A nanobody against a DUF86 domain-containing protein

The target was a DUF86 domain-containing protein, or possibly one domain of it: MSRNVLVYIKDILQNMRDAEQFIQGMTYEQFVADKKTVNAILRSIEVIGEAAKRVPDDVRAQYPQIPWKEMAGMRDKVIHLYFSVDNETVWLVVKERIPSLQPLIEQIVRDLEDQGT

The starting binder was a 117-residue nanobody (VHH): DVQLVESGGGVVQPGGSLRLSCVASGYPVSKLSLGWYRQAPGKEREKVAHIRISGSTSYADSAKGRFTISRDESKNTVYLQMNSLRPEDTAAYYCRAHNLLKLQSYWGQGTLVTVSS

A model of the two together, with the target as the first chain:
Amino acid sequence: MSRNVLVYIKDILQNMRDAEQFIQGMTYEQFVADKKTVNAILRSIEVIGEAAKRVPDDVRAQYPQIPWKEMAGMRDKVIHLYFSVDNETVWLVVKERIPSLQPLIEQIVRDLEDQGT
Amino acid sequence: DVQLVESGGGVVQPGGSLRLSCVASGYPVSKLSLGWYRQAPGKEREKVAHIRISGSTSYADSAKGRFTISRDESKNTVYLQMNSLRPEDTAAYYCRAHNLLKLQSYWGQGTLVTVSS
């Protein structure tokens, strides 16, 4: 039970780290021109959303500063982007939103591991 | 959806000042990543200022030291204070908001700024 939640939280964290690694050292112009990197980041965002959907409400209530509902909805939003990719918004997710959320997700991992130890 | 309405444009002499306003509705500006853009006739649209969700700001080289982006969360409004205006600042100015959790961005309709003697 808590082990399943920890797996989902670690999936969120790993995909945040992956997205940051994928654009490391790029300018925005390089990012827009690199369709493989754009698609890899969109996939990471999709997995973050899918994993967030599986986090139980009682865990979400312990971390109310995390926008769980919006994160869980990101998978459906990525599918919609197939028709119109807003590259600047995707760029800002990796450059601005992921770094602001990542320490909070790391804290959840630490908290859950401490509970299991 | 977010709707954005710019105002405050007009005709001003070189060296003058204007303050542009962008009133958002449908979502709090405190949760949006926001920018001001401009487009002179026959030119590409360019970003001149940006304010992140954290409140940190950045500026194009052409705007540094003259323009200030800010927000007022109580009025759900983003401002661009433009000082020491030059004829090359003549453009349509646009507000853009990014909802980084919904992967969506929104544009206002623009406000005209003319700097002429």
């Amino acid at each position: 039970m808590s082990r399943n939640v920890l797996v989902y939280i670690k999936d969120i964290l790993q995909n945040m780290r992956d997205a940051e690694q994928f654009i490391q050292g790029m300018t925005y112009e390089q990012f827009v021109a690199d369709k493989k990197t754009v698609n890899a980041i969109l996939r990471s965002i999709e997995v973050i959303g899918e994993a967030a959907k599986r986090v139980p409400d009682d865990v979400r209530a312990q971390y109310p500063q995390i926008p769980w509902k919006e994160m869980a909805g990101m998978r459906d939003k990525v599918i919609h982007l197939y028709f119109s990719v807003d590259n600047e918004t995707v760029w800002l997710v990796v450059k601005e939103r992921i770094p602001s959320l990542q320490p909070l997700i790391e804290q959840i991992v630490r908290d859950l591991e401490d509970q299991g130890t | 959806d977010v709707q954005l309405v710019e105002s405050g444009g007009g005709v001003v002499q070189p060296g003058g000042s204007l303050r542009l306003s962008c009133v958002a509705s449908g979502y709090p500006v405190s949760k949006l990543s926001l920018g001001w853009y401009r487009q002179a006739p026959g030119k590409e649209r360019e970003k001149v200022a940006h304010i992140r969700i954290s409140g940190s700001t950045s500026y194009a080289d052409s705007a540094k030291g003259r323009f200030t982006i800010s927000r007022d969360e109580s009025k759900n409004t983003v401002y661009l204070q433009m000082n020491s205006l030059r004829p090359e600042d003549t453009a349509a100015y646009y507000c853009r908001a990014h909802n980084l959790l919904k992967l969506q961005s929104y544009w206002g309709q623009g406000t005209l700024v003319t700097v002429s003697s």

Residues are numbered sequentially along each chain, without an antibody numbering scheme. Nothing was tested at the bench, and all structures and effects on binding are a model's predictions.

The site was mostly helical, with target Pro67, Leu81 and Asp86 in loops. It mixed nonpolar side chains such as Leu92 and Val93 with the acidic Glu70, Asp86, Glu88 and Glu96 and the basic Lys77 and Arg97. The nanobody's CDR3 loop made most of the starting contacts, while CDR1 and CDR2 met target Glu96, and framework Tyr37 and Lys47 met target Glu88. Each candidate carried substitutions in the binder and was compared with the parent sequence, the best design up to that point.

1. His98 to Pro with Ser105 to Arg, both in CDR3, was likely a large setback. In the parent, His98 lay against target Glu88 and Leu92 and hydrogen-bonded to Thr89, while Ser105 hydrogen-bonded to target Asp86. The candidate could not be placed reliably on the target, so its contacts were unknown. Proline restricts the backbone and arginine is much bulkier than serine, so either could have been responsible. Both were dropped.

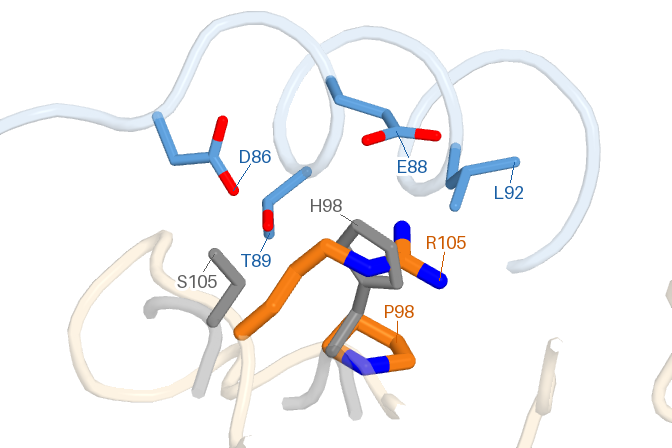
His98 to Pro and Ser105 to Arg near target Asp86, Glu88, Thr89 and Leu92, with old side chains in gray, new ones in orange and target residues in blue. Throughout, dashed lines are the polar contacts of just the one model drawn; the text follows the consensus of the predictions, so the two can differ.

2. For the Leu101 to Phe candidate, predicted affinity rose relative to the parent sequence. The CDR3 leucine had touched target Pro67, Glu70 and Arg97. Phenylalanine kept these and also reached Met71, Met74 and the target's own Leu101, suggesting that the larger ring filled a nonpolar pocket more completely. Nearby, binder His98, Lys102 and Leu103 gained packing against target Thr89, Lys77 and Val78, respectively. Phe101 was carried forward.

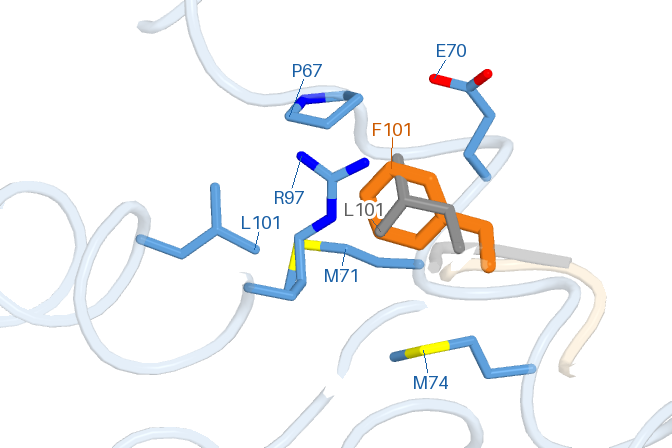
Leu101 to Phe among target Pro67, Glu70, Met71, Met74, Arg97 and Leu101.

3. Ile53 to Arg was introduced in CDR2, and the predicted outcome was a decline in binding. The backbone hydrogen bond to target Glu96 survived, but the new side chain put a positive charge close to target Arg97. Repulsion between the arginines was a plausible cause, and Ile53 stayed.

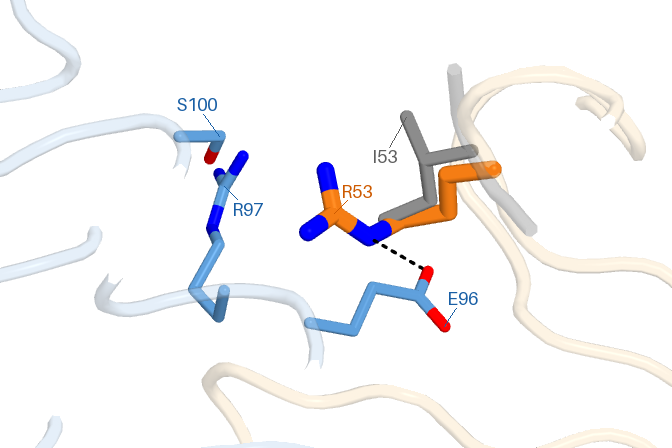
Ile53 to Arg beside target Glu96, Arg97 and Ser100.

4. With Lys31 to Glu in CDR1, the modelled complex strengthened. Both side chains only grazed target Arg97, so no new contact accounted for the gain. Charges act at a distance, however, and replacing a positive one with a negative one near an arginine may have turned repulsion into attraction. Glu31 joined the parent sequence.

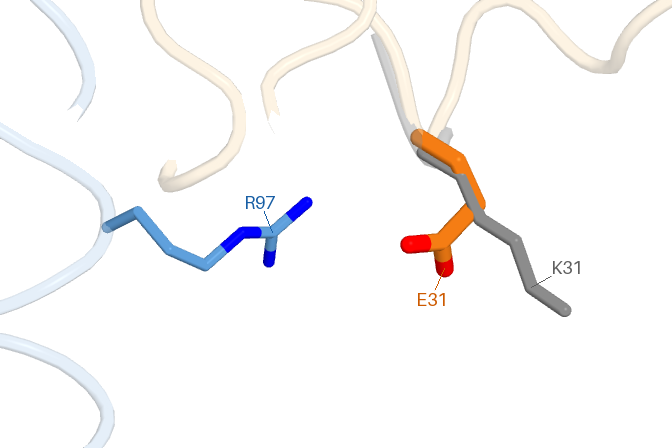
Lys31 to Glu near target Arg97.

5. Ser33 to Gly in CDR1, together with Leu103 to Ile in CDR3, was likely an improvement. Glycine gave up the serine's hydrogen bond to target Glu96. At binder position 103, packing moved from target Lys77 and Val78 to Ile45, Leu81, Thr89 and Val90, a largely nonpolar patch suited to isoleucine. Binder Glu31 now formed a salt bridge and a backbone hydrogen bond with target Arg97, and binder His50 settled against target Leu92. Neither substitution could be credited alone, and both were kept.

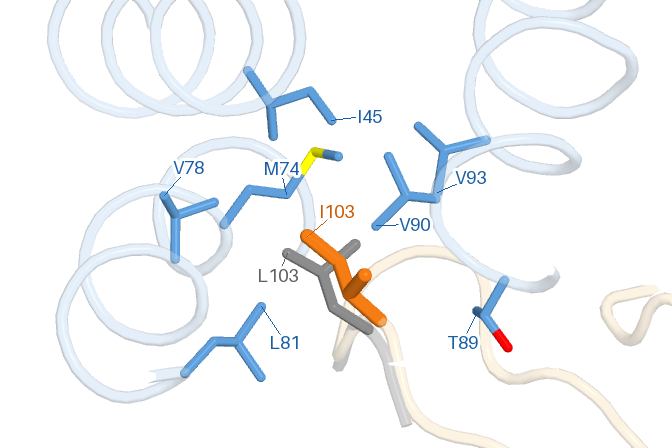
Leu103 to Ile among target Ile45, Met74, Val78, Leu81, Thr89, Val90 and Val93.

6. For the candidate combining His98 to Lys and Ser105 to Arg, expected affinity fell sharply. Positive charges might seem suitable near target Asp86 and Glu88, yet no trustworthy binding arrangement emerged. As in candidate 1, both the histidine and the serine that hydrogen-bonded to target Thr89 and Asp86 had been replaced. Because both candidates shared Arg105, its effect could not be separated from the loss of His98. The parent was retained.

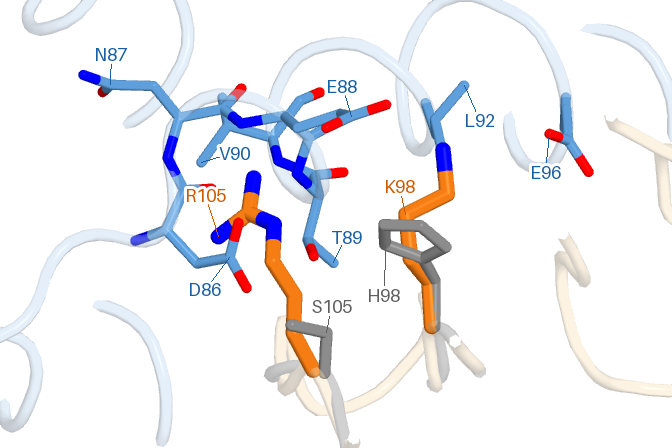
His98 to Lys and Ser105 to Arg, laid onto the parent's pose, near target Asp86, Glu88, Thr89 and Leu92.

7. Arg96 to His was made in CDR3, and the computed result was a steep decline in binding. The arginine had formed salt bridges with target Asp86 and Glu88, whereas the shorter, usually neutral histidine hardly reached Glu88. Binder His98 gained packing on target Thr89, and Ile103 lost it on target Val90. The missing salt bridges were the likeliest explanation, and Arg96 stayed.

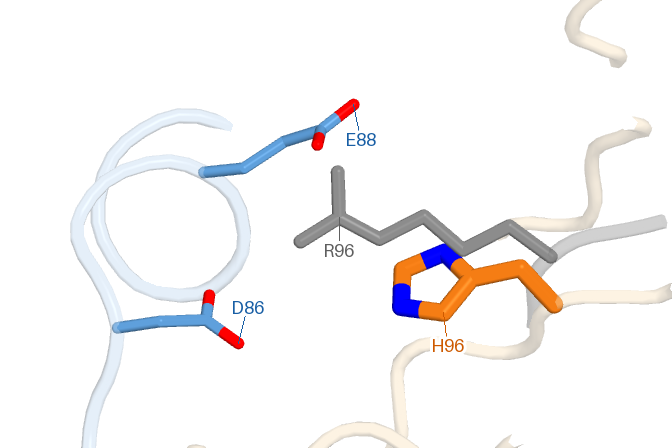
Arg96 to His facing target Asp86 and Glu88.

8. After Arg52 to Asn in CDR2, the complex was predicted to hold about as well as before. Both residues rested against target Glu96. The arginine had made no salt bridge there in the parent, which may explain why its charge was dispensable. With nothing gained, the substitution was not adopted.

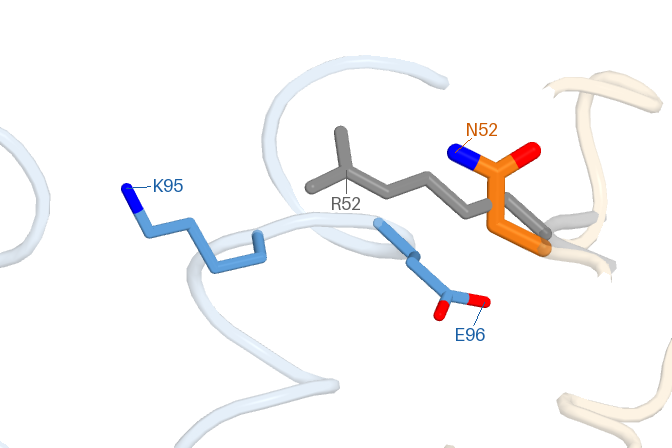
Arg52 to Asn beside target Lys95 and Glu96.

9. Ile53 to Val was likely a major setback. In the current parent, Ile53 packed against target Glu96 and Arg97 as well as making its backbone hydrogen bond to Glu96. Valine, one carbon smaller, kept the bond but lost the packing. The position appeared to need enough reach to cover the nonpolar stems of those charged side chains, and isoleucine remained.

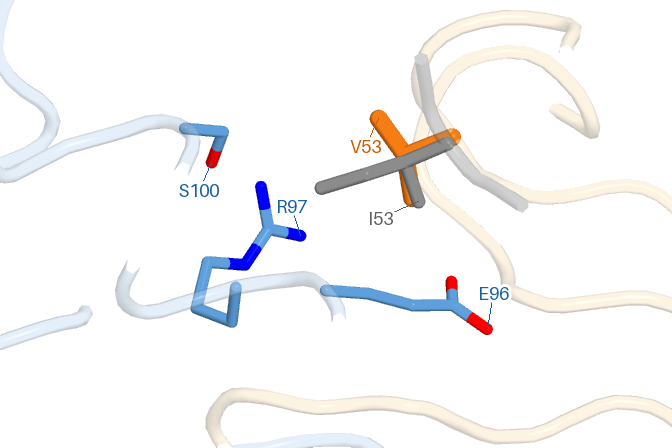
Ile53 to Val near target Glu96, Arg97 and Ser100.

10. For the CDR2 candidate with Ile51 to Val and Ile53 to Phe, predicted affinity dropped far below the parent's. Position 51 lost a marginal contact with target Glu96. Phenylalanine packed against target Glu96, Arg97 and Ser100, but the backbone hydrogen bond to Glu96 disappeared. The bulky ring may have displaced the loop, although this pair alone could not establish that. Neither substitution was kept.

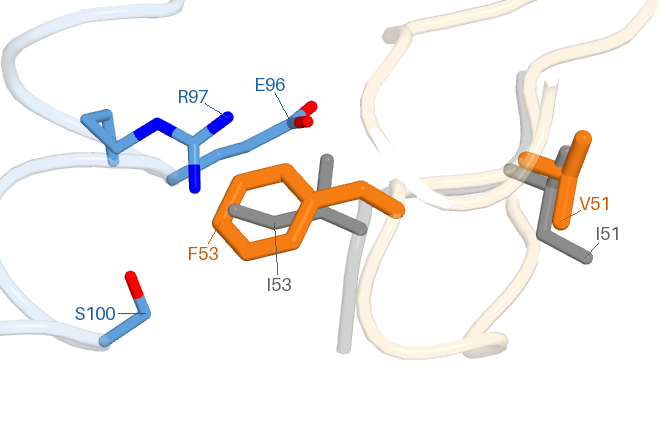
Ile51 to Val and Ile53 to Phe near target Glu96, Arg97 and Ser100.

11. Gly33 to Gln was introduced in CDR1, and the expected outcome was much weaker binding. Glycine had only brushed target Glu96, while glutamine reached target Leu92. However, binder His50 lost its own packing on Leu92, and binder Glu31 lost its salt bridge and backbone hydrogen bond with target Arg97. A long side chain here seemed to crowd out more useful contacts, so Gly33 stayed.

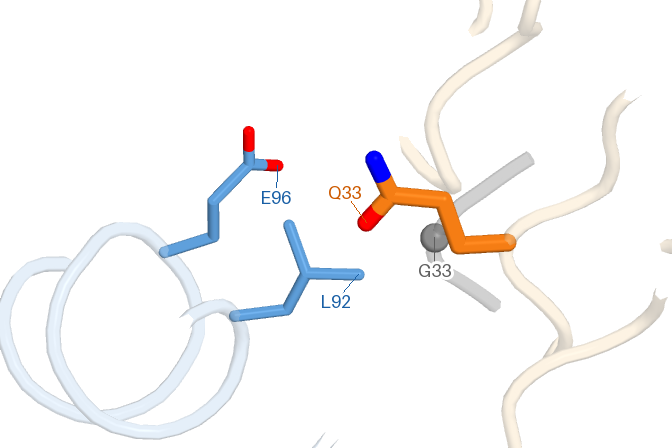
Gly33 to Gln beside target Leu92 and Glu96.

12. With His98 to Leu and Ile103 to Leu, the modelled complex weakened greatly. Leu98 packed against target Glu88 and Thr89 but lost the Leu92 contact and the hydrogen bond to Thr89. Leu103 left the isoleucine's nonpolar patch for target Val85, making backbone hydrogen bonds with Asp86 and Thr89. Binder Arg52 gained a salt bridge to target Glu96 and binder Leu100 reached Thr89, but His50 lost its hold on target Leu92 and Glu96, and Glu31 its backbone bond to Arg97. This broad rearrangement could not be assigned to either substitution, and both were discarded.

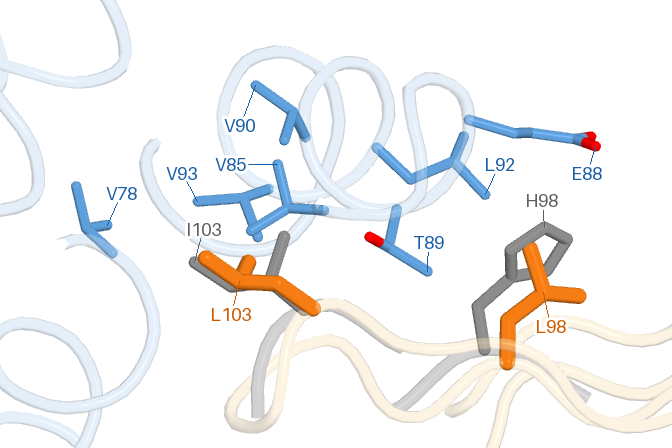
His98 to Leu and Ile103 to Leu near target Val85, Glu88, Thr89, Val90 and Leu92.

13. Arg96 to Lys was likely a wash. Lysine preserved the salt bridges to target Asp86 and Glu88. Binder His98 gained packing on target Thr89 and Ile103 lost it on Val90, just as in candidate 7, so those shifts probably did not explain the histidine's poor showing. A long, positively charged side chain seemed to be what mattered. The parent kept its arginine.

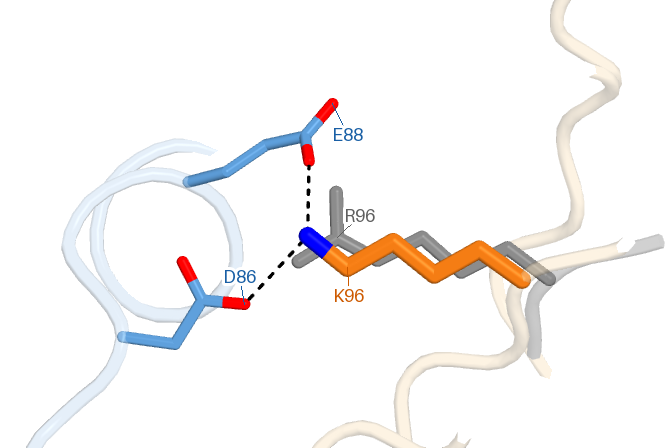
Arg96 to Lys facing target Asp86 and Glu88.

14. For the CDR3 candidate with Lys102 to Asp and Gln104 to Thr, computed affinity stayed about level. Aspartate kept the packing against target Lys77 and added a salt bridge, while threonine, like glutamine, only skimmed target Asp86 and Thr89. Binder Ile103 also reached target Val93. The added contacts brought no clear benefit, perhaps partly because charged groups must shed water to pair. The parent was unchanged.

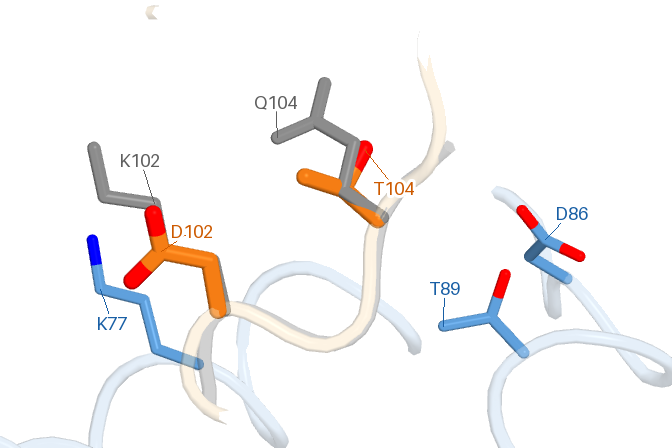
Lys102 to Asp and Gln104 to Thr near target Lys77, Asp86 and Thr89.

15. Tyr27 to Phe was made in CDR1, and the predicted outcome was a decline. Tyrosine had lightly touched target Glu70, and phenylalanine, lacking the hydroxyl, made no consistent contact with the target. So faint a contact did not clearly explain the result. Tyr27 was retained.

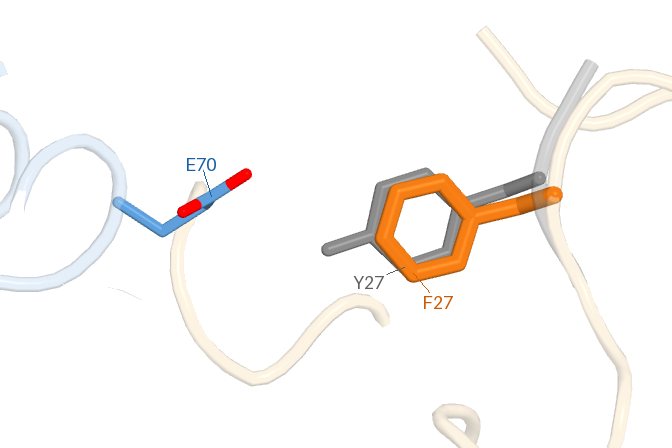
Tyr27 to Phe near target Glu70.

16. Owing to Phe101 to Leu, the complex was predicted to weaken greatly. This reversal of candidate 2 kept the contacts with target Pro67, Glu70 and Arg97 but gave up Met71, Met74 and target Leu101. Seeing the same preference in a later parent supported the inference that the ring was valuable for filling the pocket. Phe101 stayed.

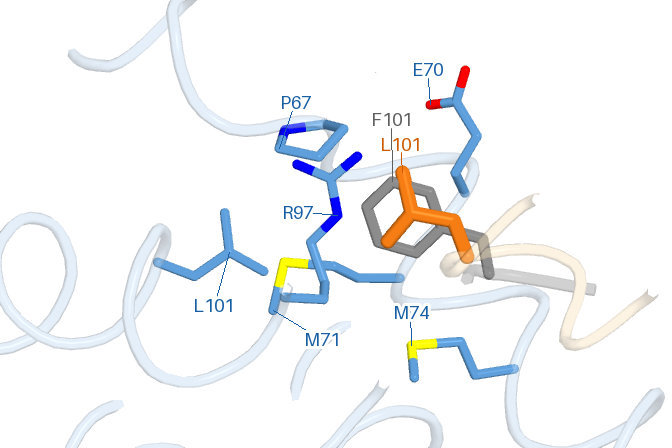
Phe101 to Leu among target Pro67, Glu70, Met71, Met74, Arg97 and Leu101.

17. Ile51 to Val with Ile53 to Leu likely made little difference. Val51 still grazed target Glu96, and Leu53 reproduced both the backbone hydrogen bond to Glu96 and the packing against Glu96 and Arg97. Candidate 10 differed only in having phenylalanine at position 53, which pointed to the ring as the cause of that loss. The parent was kept.

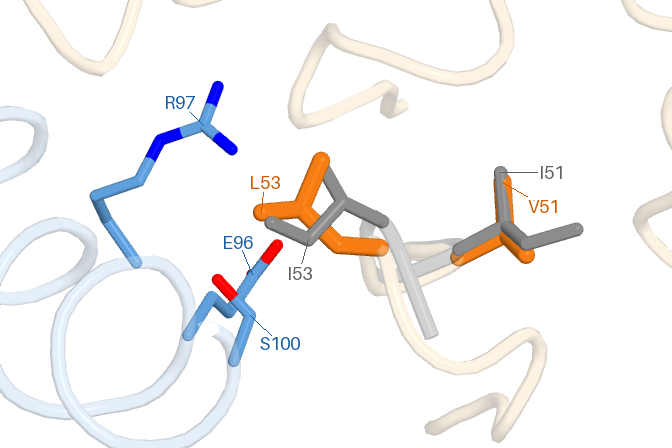
Ile51 to Val and Ile53 to Leu near target Glu96, Arg97 and Ser100.

18. For the Leu100 to Ile candidate, predicted affinity fell steeply. This CDR3 leucine had nestled among target Leu92, Val93, Glu96 and Arg97, and with isoleucine no dependable placement was found. The two residues are the same size, but isoleucine branches closer to the backbone, which may have disturbed the fit or the loop's shape. Leu100 remained.

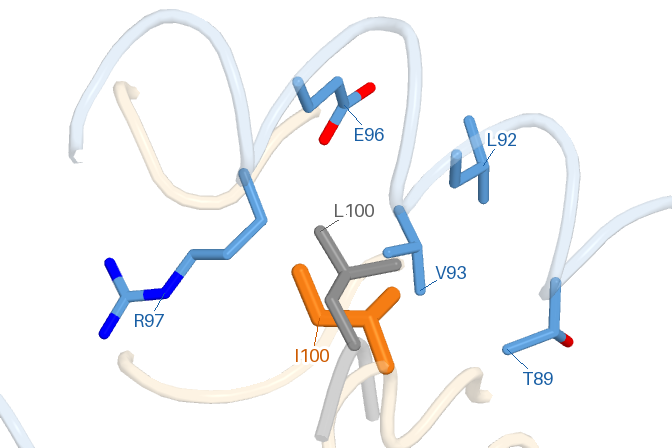
Leu100 to Ile among target Thr89, Leu92, Val93, Glu96 and Arg97.

The best design overall was candidate 5, carrying Lys31 to Glu, Ser33 to Gly, Leu101 to Phe and Leu103 to Ile. It was predicted to bind far better than the starting nanobody, and its interface was modelled with confidence.

Its sequence was: DVQLVESGGGVVQPGGSLRLSCVASGYPVSELGLGWYRQAPGKEREKVAHIRISGSTSYADSAKGRFTISRDESKNTVYLQMNSLRPEDTAAYYCRAHNLFKIQSYWGQGTLVTVSS

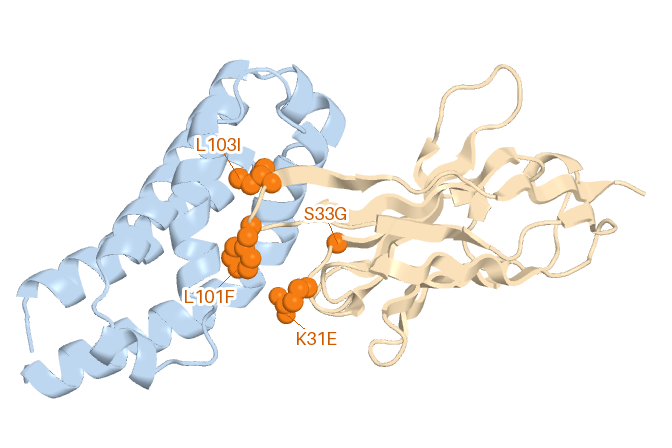
The whole final complex, with the target in pale blue, the binder in pale orange and side chains that differ from the start as orange spheres.

For this target, the predictions favored a CDR3 with closely fitted nonpolar side chains: leucine at 100 against target Leu92 and Val93, and phenylalanine at 101 reaching target Met71 and Met74. Isoleucine at 103 occupied the patch around target Ile45 and Val90, although it was only tested alongside other substitutions. Binder position 96 needed arginine or lysine to pair with target Asp86 and Glu88, and framework Tyr37 and Lys47 also engaged Glu88. His98 and Ser105 were best left alone, with the caveat that neither was replaced singly.

Around target Glu96 and Arg97, the predictions favored glutamate at binder position 31, glycine at 33, and isoleucine or leucine at 53, while positions 52 and 102 tolerated the changes tried. They argued against positive charge at 31 or 53, a long side chain at 33, a smaller or aromatic one at 53, histidine at 96, isoleucine at 100, leucine at 101, and removing the hydroxyl of Tyr27.